# Nanobody variants against MSS4

The target is the guanine nucleotide exchange factor MSS4 from Pterygota.

Target sequence: MTENTEQAEVARFLDTEVSEVGKNKHGVKCQRCPSVILNDGVGTLKEISFKLPNMKKKGDTEGDTEEISHFWMVPDMFQFENVGFSNTVGNVKFLVCADCEVGPIGWHDLDTKLSYVALNRVIYSE

Starting nanobody, numbered sequentially along the chain: EVQLVESGGGLVQPGGSLTLSCAASGFTFSLYNMAWYRQAPGKKRELVAGITSGGSTTYADSVKGRFTISRDNAKNSVYLQMNSLRAEDTAVYYCAAWLPDRYSGLLKKYWGQGTLVTVSS

Structure prediction before any mutation:
């Protein structure tokens, strides 16, 4: 993809999925199963770089990562509809779908208590 | 087996008070975070109040100053004291716990069955 094409796709995503106050306009759902991760209006769009392990099924251990720069930030763990938290790895926990355990779909910072769901590892309801 | 059983719901007049209880069993209660959620007819379920294993609390803006969450680890129970009740507080109230899944070890939310609170003249 060219840089101009990527910028056009990001702009289209922002228009479609991000509210005027920076919240998810639509529900955030698991890519693999019907599970809802966040209701509309819960997550705040945040630009922050993080090397998130590639998506794996339960039991996979490969160490490859993807650098992701855009997340839905969730300040309160009680706000999640259906997310599982992994055991601690360094200073973070990883997020997965609680129903099918696909992930990581995001990360949780143990210092700040903030959680981050990767924009490109979920799908969106209408 | 994990069980969360809510009680204390009922009909109350505006300005009145109710105390909800959630009796928990099947896990070591004192180690885990608990919360109350509610769902009004035609609306999505929303957080009301949460309490950590260490006793720290959080509240929805709509209930701050009126509702108090507490826990009694000796009785394996979490409570919601609801004061100054309003018609918009009418909902089914659910107790929830964040627990490790027995097989995966992932920390996940488990739900109770709910108790109905109706605030009406």
């Amino acid at each position: 993809m060219t840089e101009n094409t990527e910028q056009a796709e990001v702009a289209r995503f922002l228009d479609t999925e991000v509210s005027e106050v920076g919240k998810n306009k639509h529900g955030v759902k698991c890519q693999r199963c019907p599970s809802v991760i966040l209701n509309d209006g819960v997550g705040t769009l945040k630009e922050i770089s993080f090397k998130l392990p590639n998506m794996k099924k339960k039991g996979d251990t490969e160490g490859d990562t993807e650098e992701i720069s855009h997340f839905w930030m969730v300040p309160d763990m009680f706000q999640f509809e259906n997310v599982g938290f992994s055991n601690t790895v360094g200073n973070v926990k990883f997020l997965v779908c609680a129903d099918c355990e696909v992930g990581p779909i995001g990360w949780h910072d143990l210092d700040t208590k903030l959680s981050y769901v990767a924009l490109n590892r979920v799908i969106y309801s209408e | 087996e994990v069980q969360l059983v809510e009680s204390g719901g009922g009909l109350v007049q505006p300005g009145g008070s109710l105390t909800l209880s959630c009796a928990a069993s099947g896990f070591t209660f004192s180690l885990y975070n608990m919360a109350w959620y509610r769902q009004a007819p035609g609306k999505k379920r929303e957080l009301v109040a949460g309490i950590t294993s260490g006793g720290s609390t959080t509240y929805a803006d709509s209930v701050k100053g009126r509702f108090t969450i507490s826990r009694d680890n000796a009785k394996n129970s979490v409570y919601l004291q609801m004061n100054s009740l309003r018609a918009e507080d009418t909902a089914v109230y659910y107790c929830a716990a964040w627990l490790p899944d027995r097989y995966s070890g992932l920390l996940k939310k488990y739900w109770g069955q709910g108790t109905l609170v109706t605030v009406s003249s």

All structures and binding outcomes here are computed predictions, and none comes from an experiment.

## Step 1: Ile51→Val

Ile51, in the binder's CDR2, only grazes target Phe78. With valine there, the variant ranks about the same, so the starting sequence remains the working design. Val51 is just as marginal a contact, which suggests that the extra carbon of isoleucine adds little.

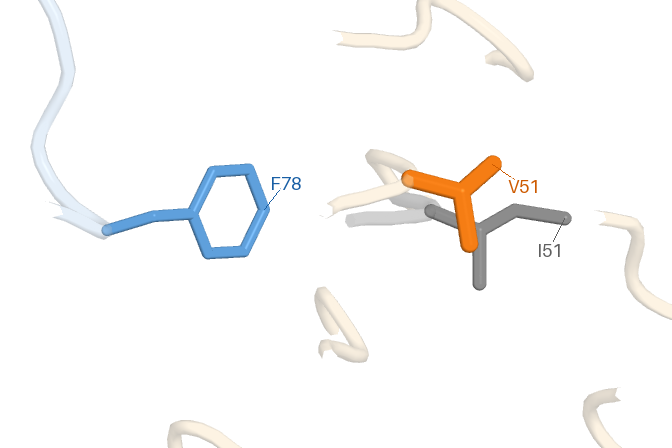
Ile51→Val beside target Phe78, with the old side chain in gray, the new one in orange and the target in blue. The close-ups each come from a single predicted structure, whose polar contacts are dashed; the text goes by what most predictions agree on, which may be fewer bonds.

## Step 2: Ser104→Tyr + Lys108→Leu

In CDR3, Ser104 hydrogen-bonds to target Glu101. Binder Lys108 forms a salt bridge with that glutamate, rests against target Ala98 and hydrogen-bonds to its backbone. The pair is predicted to weaken binding greatly and is dropped. No reliable pose emerges. Leucine cannot make lysine's polar contacts and tyrosine may be too bulky, but their effects cannot be separated.

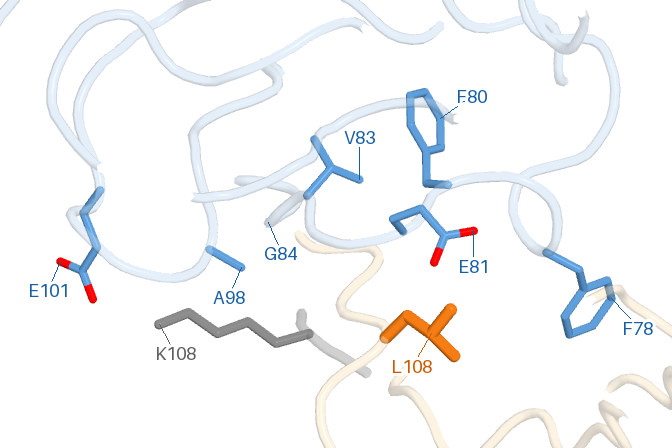
Lys108→Leu laid onto the earlier design's pose, with target residues including Ala98 and Glu101.

## Step 3: Ala35→Ile

Ala35 in CDR1 sets its methyl group against target Phe78. The isoleucine variant ranks far lower, and alanine stays. The binder can no longer be placed with confidence, probably because a branched side chain takes up space that the target's ring needs.

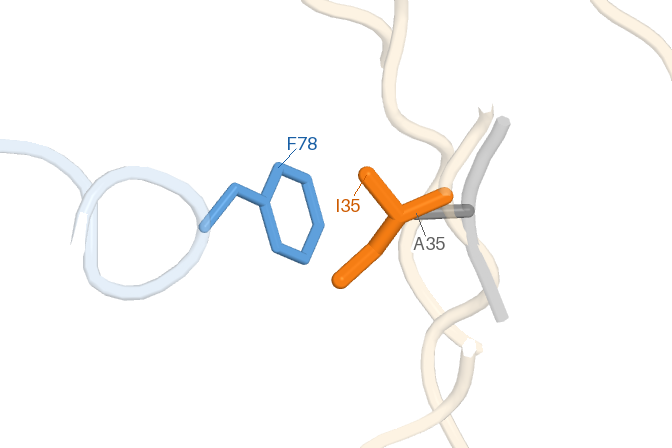
Ala35→Ile next to target Phe78.

## Step 4: Asn33→Asp + Trp98→Leu

Asn33 in CDR1 lies against target Phe78, while Trp98 in CDR3 spans target Met77, Phe78, Val83 and Phe85. Together the edits are expected to reduce affinity, and neither is kept. The resulting pose is uncertain. A charge beside a hydrophobic ring, the loss of the broad indole surface, or both could be responsible.

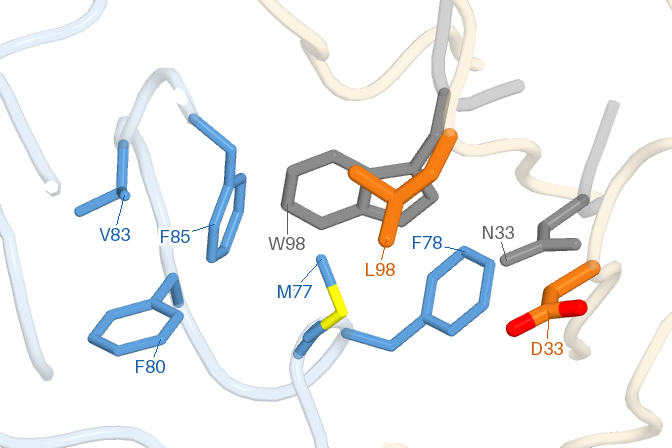
Asn33→Asp + Trp98→Leu with target Met77, Phe78, Phe80, Val83 and Phe85.

## Step 5: Asn33→Ala

Binder Asn33, whose polar side chain meets target Phe78, now changes alone. Alanine is predicted to strengthen binding and enters the working design. Ala33 still contacts the ring, so the likely gain is keeping that contact without the cost of stripping water from an amide.

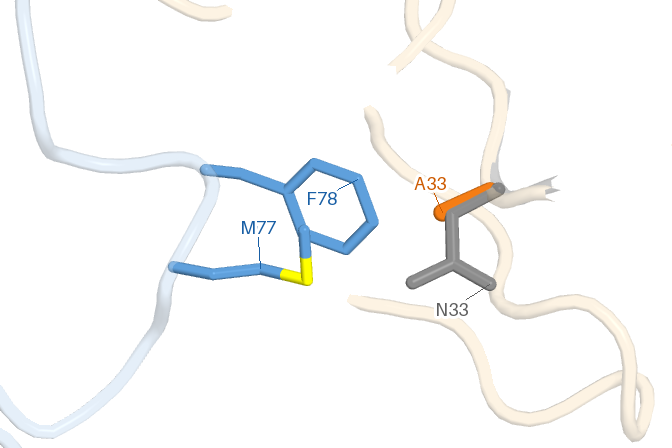
Asn33→Ala near target Met77 and Phe78.

## Step 6: Gly105→Glu + Lys109→Asp

In CDR3, Gly105 brushes target Phe85 and Asn87, and Lys109 hydrogen-bonds to the backbone of target Phe80. The modelled interface deteriorates sharply, so both edits are discarded. There is no dependable pose to inspect. Aspartate cannot replace lysine as a hydrogen-bond donor, and glutamate may crowd or strain the loop; either could explain the decline.

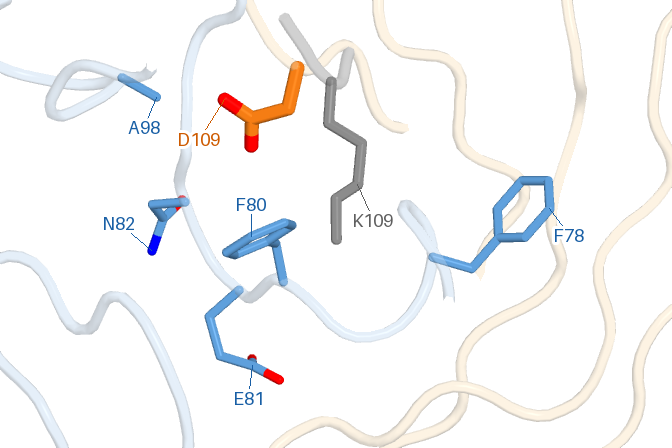
Lys109→Asp superimposed on the earlier design's pose, with target residues including Phe80, Glu81 and Asn82.

## Step 7: Ala33→Phe + Gly50→Leu

Binder Ala33 sits against target Phe78, which Gly50 in CDR2 touches only lightly. Enlarging both is predicted to impair binding severely, and the working design is unchanged. The variant has no convincing placement. Crowding around the target's ring is plausible, though neither edit can be singled out.

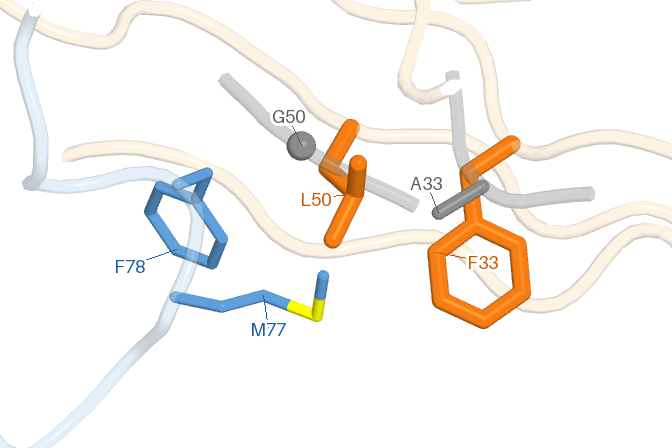
Ala33→Phe + Gly50→Leu with target Met77 and Phe78.

## Step 8: Gly50→Trp

This edit changes only binder Gly50, at the edge of target Phe78. Tryptophan ranks far lower and is not retained. The complex cannot be modelled confidently. Glycine's faint contact probably reflects its lack of a side chain rather than a cavity large enough for an indole.

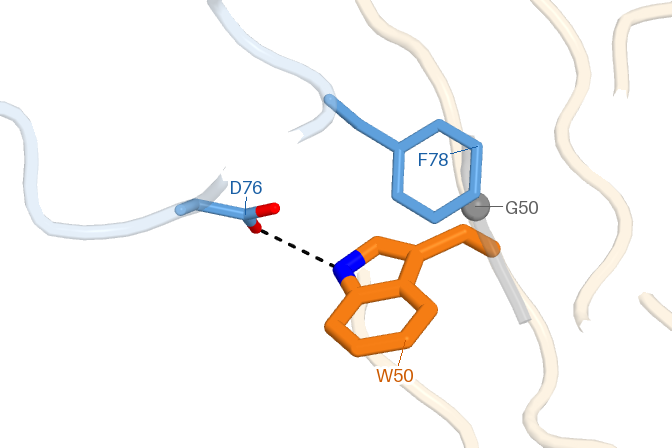
Gly50→Trp near target Asp76 and Phe78.

## Step 9: Lys109→Arg

Lys109 in CDR3 donates a hydrogen bond to the target backbone at Phe80. Arginine is expected to enhance affinity and is carried forward. It bonds to the backbones of target Phe80 and Glu81, although binder Trp98 loses its packing against target Val83. The broad guanidinium group can reach neighbouring carbonyls, which likely outweighs that loss.

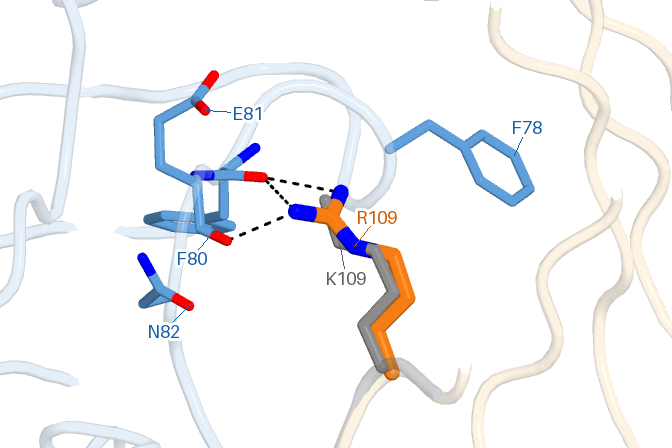
Lys109→Arg with target Phe78, Phe80, Glu81 and Asn82.

## Step 10: Asp101→Asn + Ser104→Asp

Binder Asp101, in CDR3, lies close to the like-charged target Glu101, to which binder Ser104 hydrogen-bonds. The combination is predicted to weaken binding and is set aside. The new Asn101 hardly contacts the glutamate, while Asp104 brings a negative charge next to it. The repulsion appears simply to move, at the cost of a hydrogen bond.

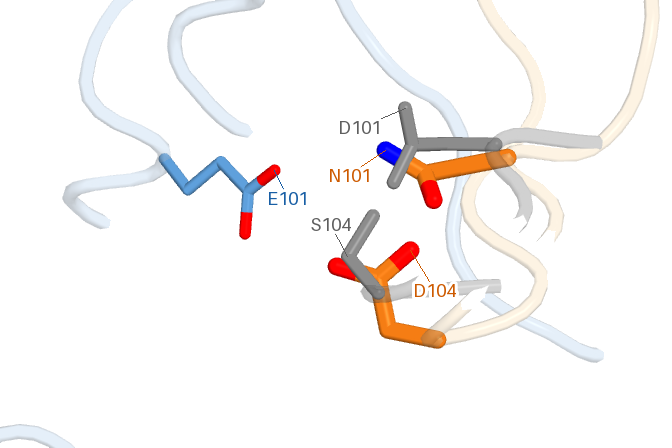
Asp101→Asn + Ser104→Asp around target Glu101.

## Step 11: Ala33→Ile

In the working design, Ala33 nestles against target Met77 and Phe78. Isoleucine is expected to reduce affinity substantially, so alanine remains. No trustworthy pose results. Since alanine also outranks asparagine, this position seems to need a small side chain, and hydrophobicity alone is not enough.

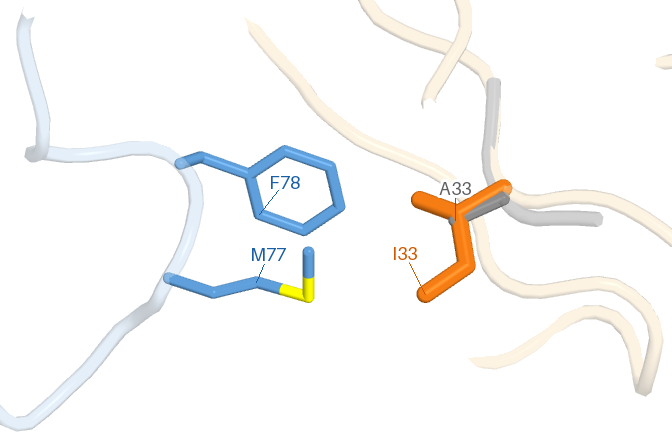
Ala33→Ile beside target Met77 and Phe78.

## Step 12: Trp98→Phe

Trp98 in CDR3 currently covers target Met77, Phe78 and Phe85. With phenylalanine the modelled interface deteriorates, and tryptophan is kept. Phe98 holds on to target Met77 and Phe78 but not Phe85, and binder Lys108 stops packing against target Glu101. The smaller ring probably fills this hydrophobic patch less completely.

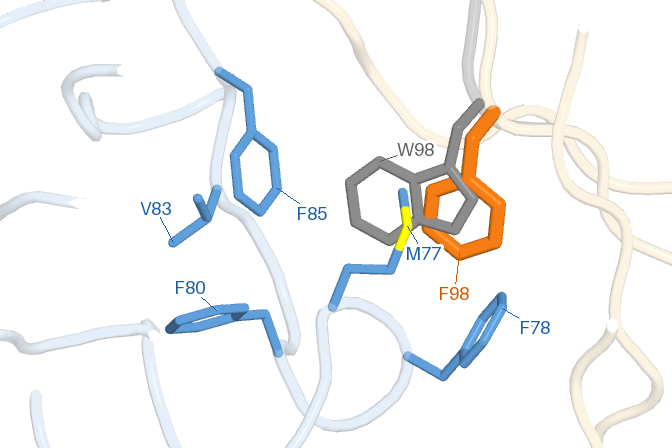
Trp98→Phe with target Met77, Phe78, Phe80, Val83 and Phe85.

## Step 13: Ile51→Leu

Ile51 in CDR2 has only a glancing contact with target Phe78. The leucine variant ranks higher and becomes the working design. Its contact is equally faint, so the interface contacts do not explain the gain.

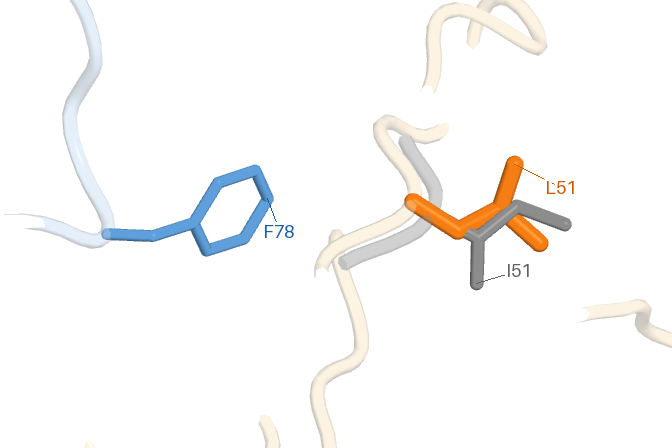
Ile51→Leu near target Phe78.

## Step 14: Leu51→His + Thr52→Val

In CDR2, Leu51 skims target Phe78 and Thr52 rests against it. These edits are predicted to impair binding and are not adopted. His51 and Val52 make much the same contacts, leaving the cause unclear. Either edit might alter how the loop is supported within the nanobody.

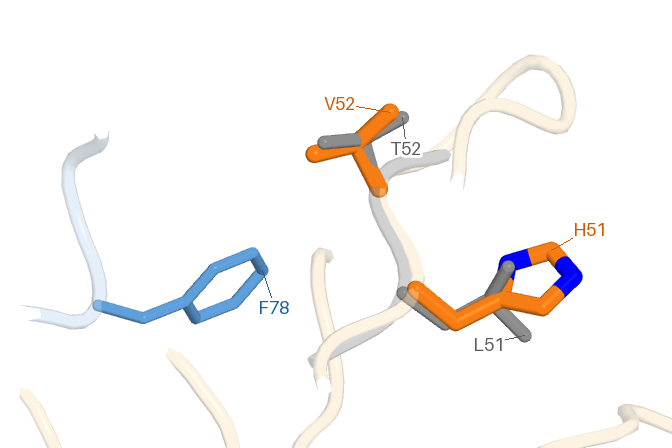
Leu51→His + Thr52→Val beside target Phe78.

## Step 15: Phe29→Leu + Leu106→Phe

Phe29 in CDR1 has no consistent contact with the target, whereas Leu106 in CDR3 lies against target Ser86, Val96 and Glu101. The pair is predicted to improve binding, and both edits join the working design. Leu29 remains off the interface, while Phe106 keeps leucine's contacts and adds target Phe85. Extra aromatic packing is a plausible reason, but neither edit is tested alone.

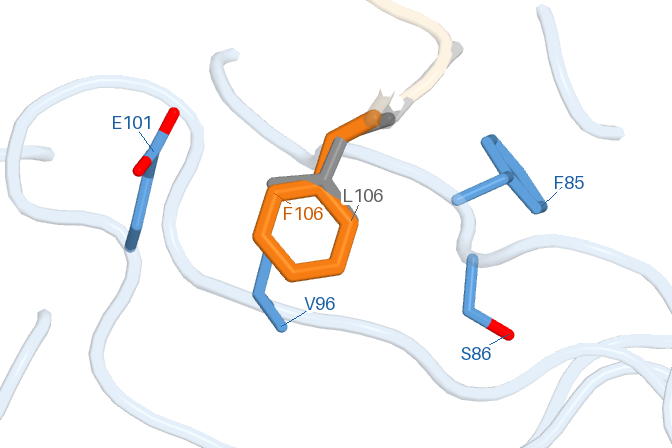
Leu106→Phe with target Phe85, Ser86, Val96 and Glu101.

## Step 16: Phe106→Ala

Binder Phe106 stretches across target Phe85, Ser86, Val96 and Glu101. Alanine ranks lower, so phenylalanine stays. Ala106 loses target Val96 and scarcely reaches the others, supporting the inference that this surface suits a large hydrophobic side chain.

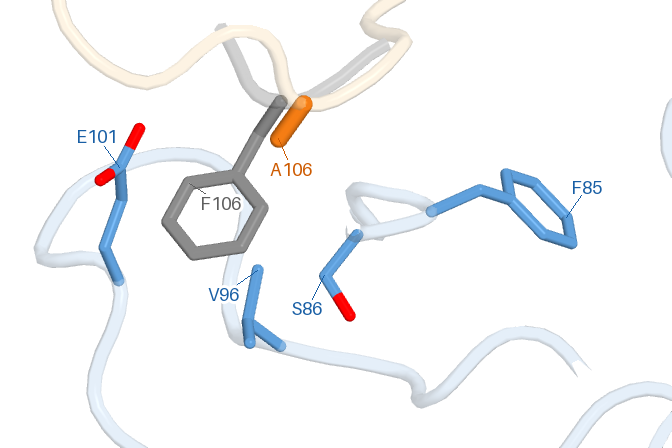
Phe106→Ala with target Phe85, Ser86, Val96 and Glu101.

## The final design and the target's preferences

The best design overall comes from step 15 and carries Phe29→Leu + Asn33→Ala + Ile51→Leu + Leu106→Phe + Lys109→Arg. It ranks far higher than the start, and its interface is predicted with confidence.

Final sequence: EVQLVESGGGLVQPGGSLTLSCAASGFTLSLYAMAWYRQAPGKKRELVAGLTSGGSTTYADSVKGRFTISRDNAKNSVYLQMNSLRAEDTAVYYCAAWLPDRYSGFLKRYWGQGTLVTVSS

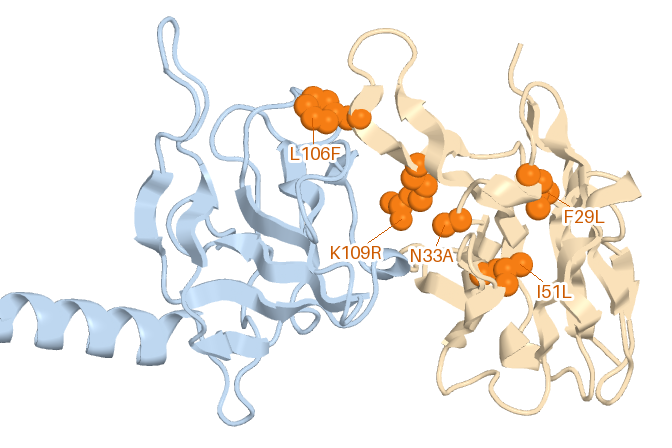
The whole final complex, with the target in pale blue, the binder in pale orange and the side chains that differ from the start as orange spheres.

The predictions favor a close-fitting pocket around target Phe78. Binder Ala33, Ala35, Leu47, Thr52, Thr58 and Trp98 line it, while Tyr37 hydrogen-bonds to that residue's backbone. Small residues fare best at binder positions 33, 35 and 50, whereas position 98 prefers tryptophan, which also covers target Met77. Leucine leads at position 51, for reasons the contacts do not reveal.

Along CDR3, the predictions favor a large hydrophobic residue at 106, against target Phe85 and Val96, beside the backbone hydrogen bond from binder Leu107 to target Phe85. The polar contacts call for donors and positive charge: binder Ser104 and Lys108 engage target Glu101, and binder Arg109 bonds to the target backbone at Phe80 and Glu81.

The predictions disfavor added bulk at binder positions 33, 35 and 50, and smaller side chains at 98 and 106. They also argue against replacing the CDR3 donors with acidic or nonpolar residues, although that evidence comes only from paired edits.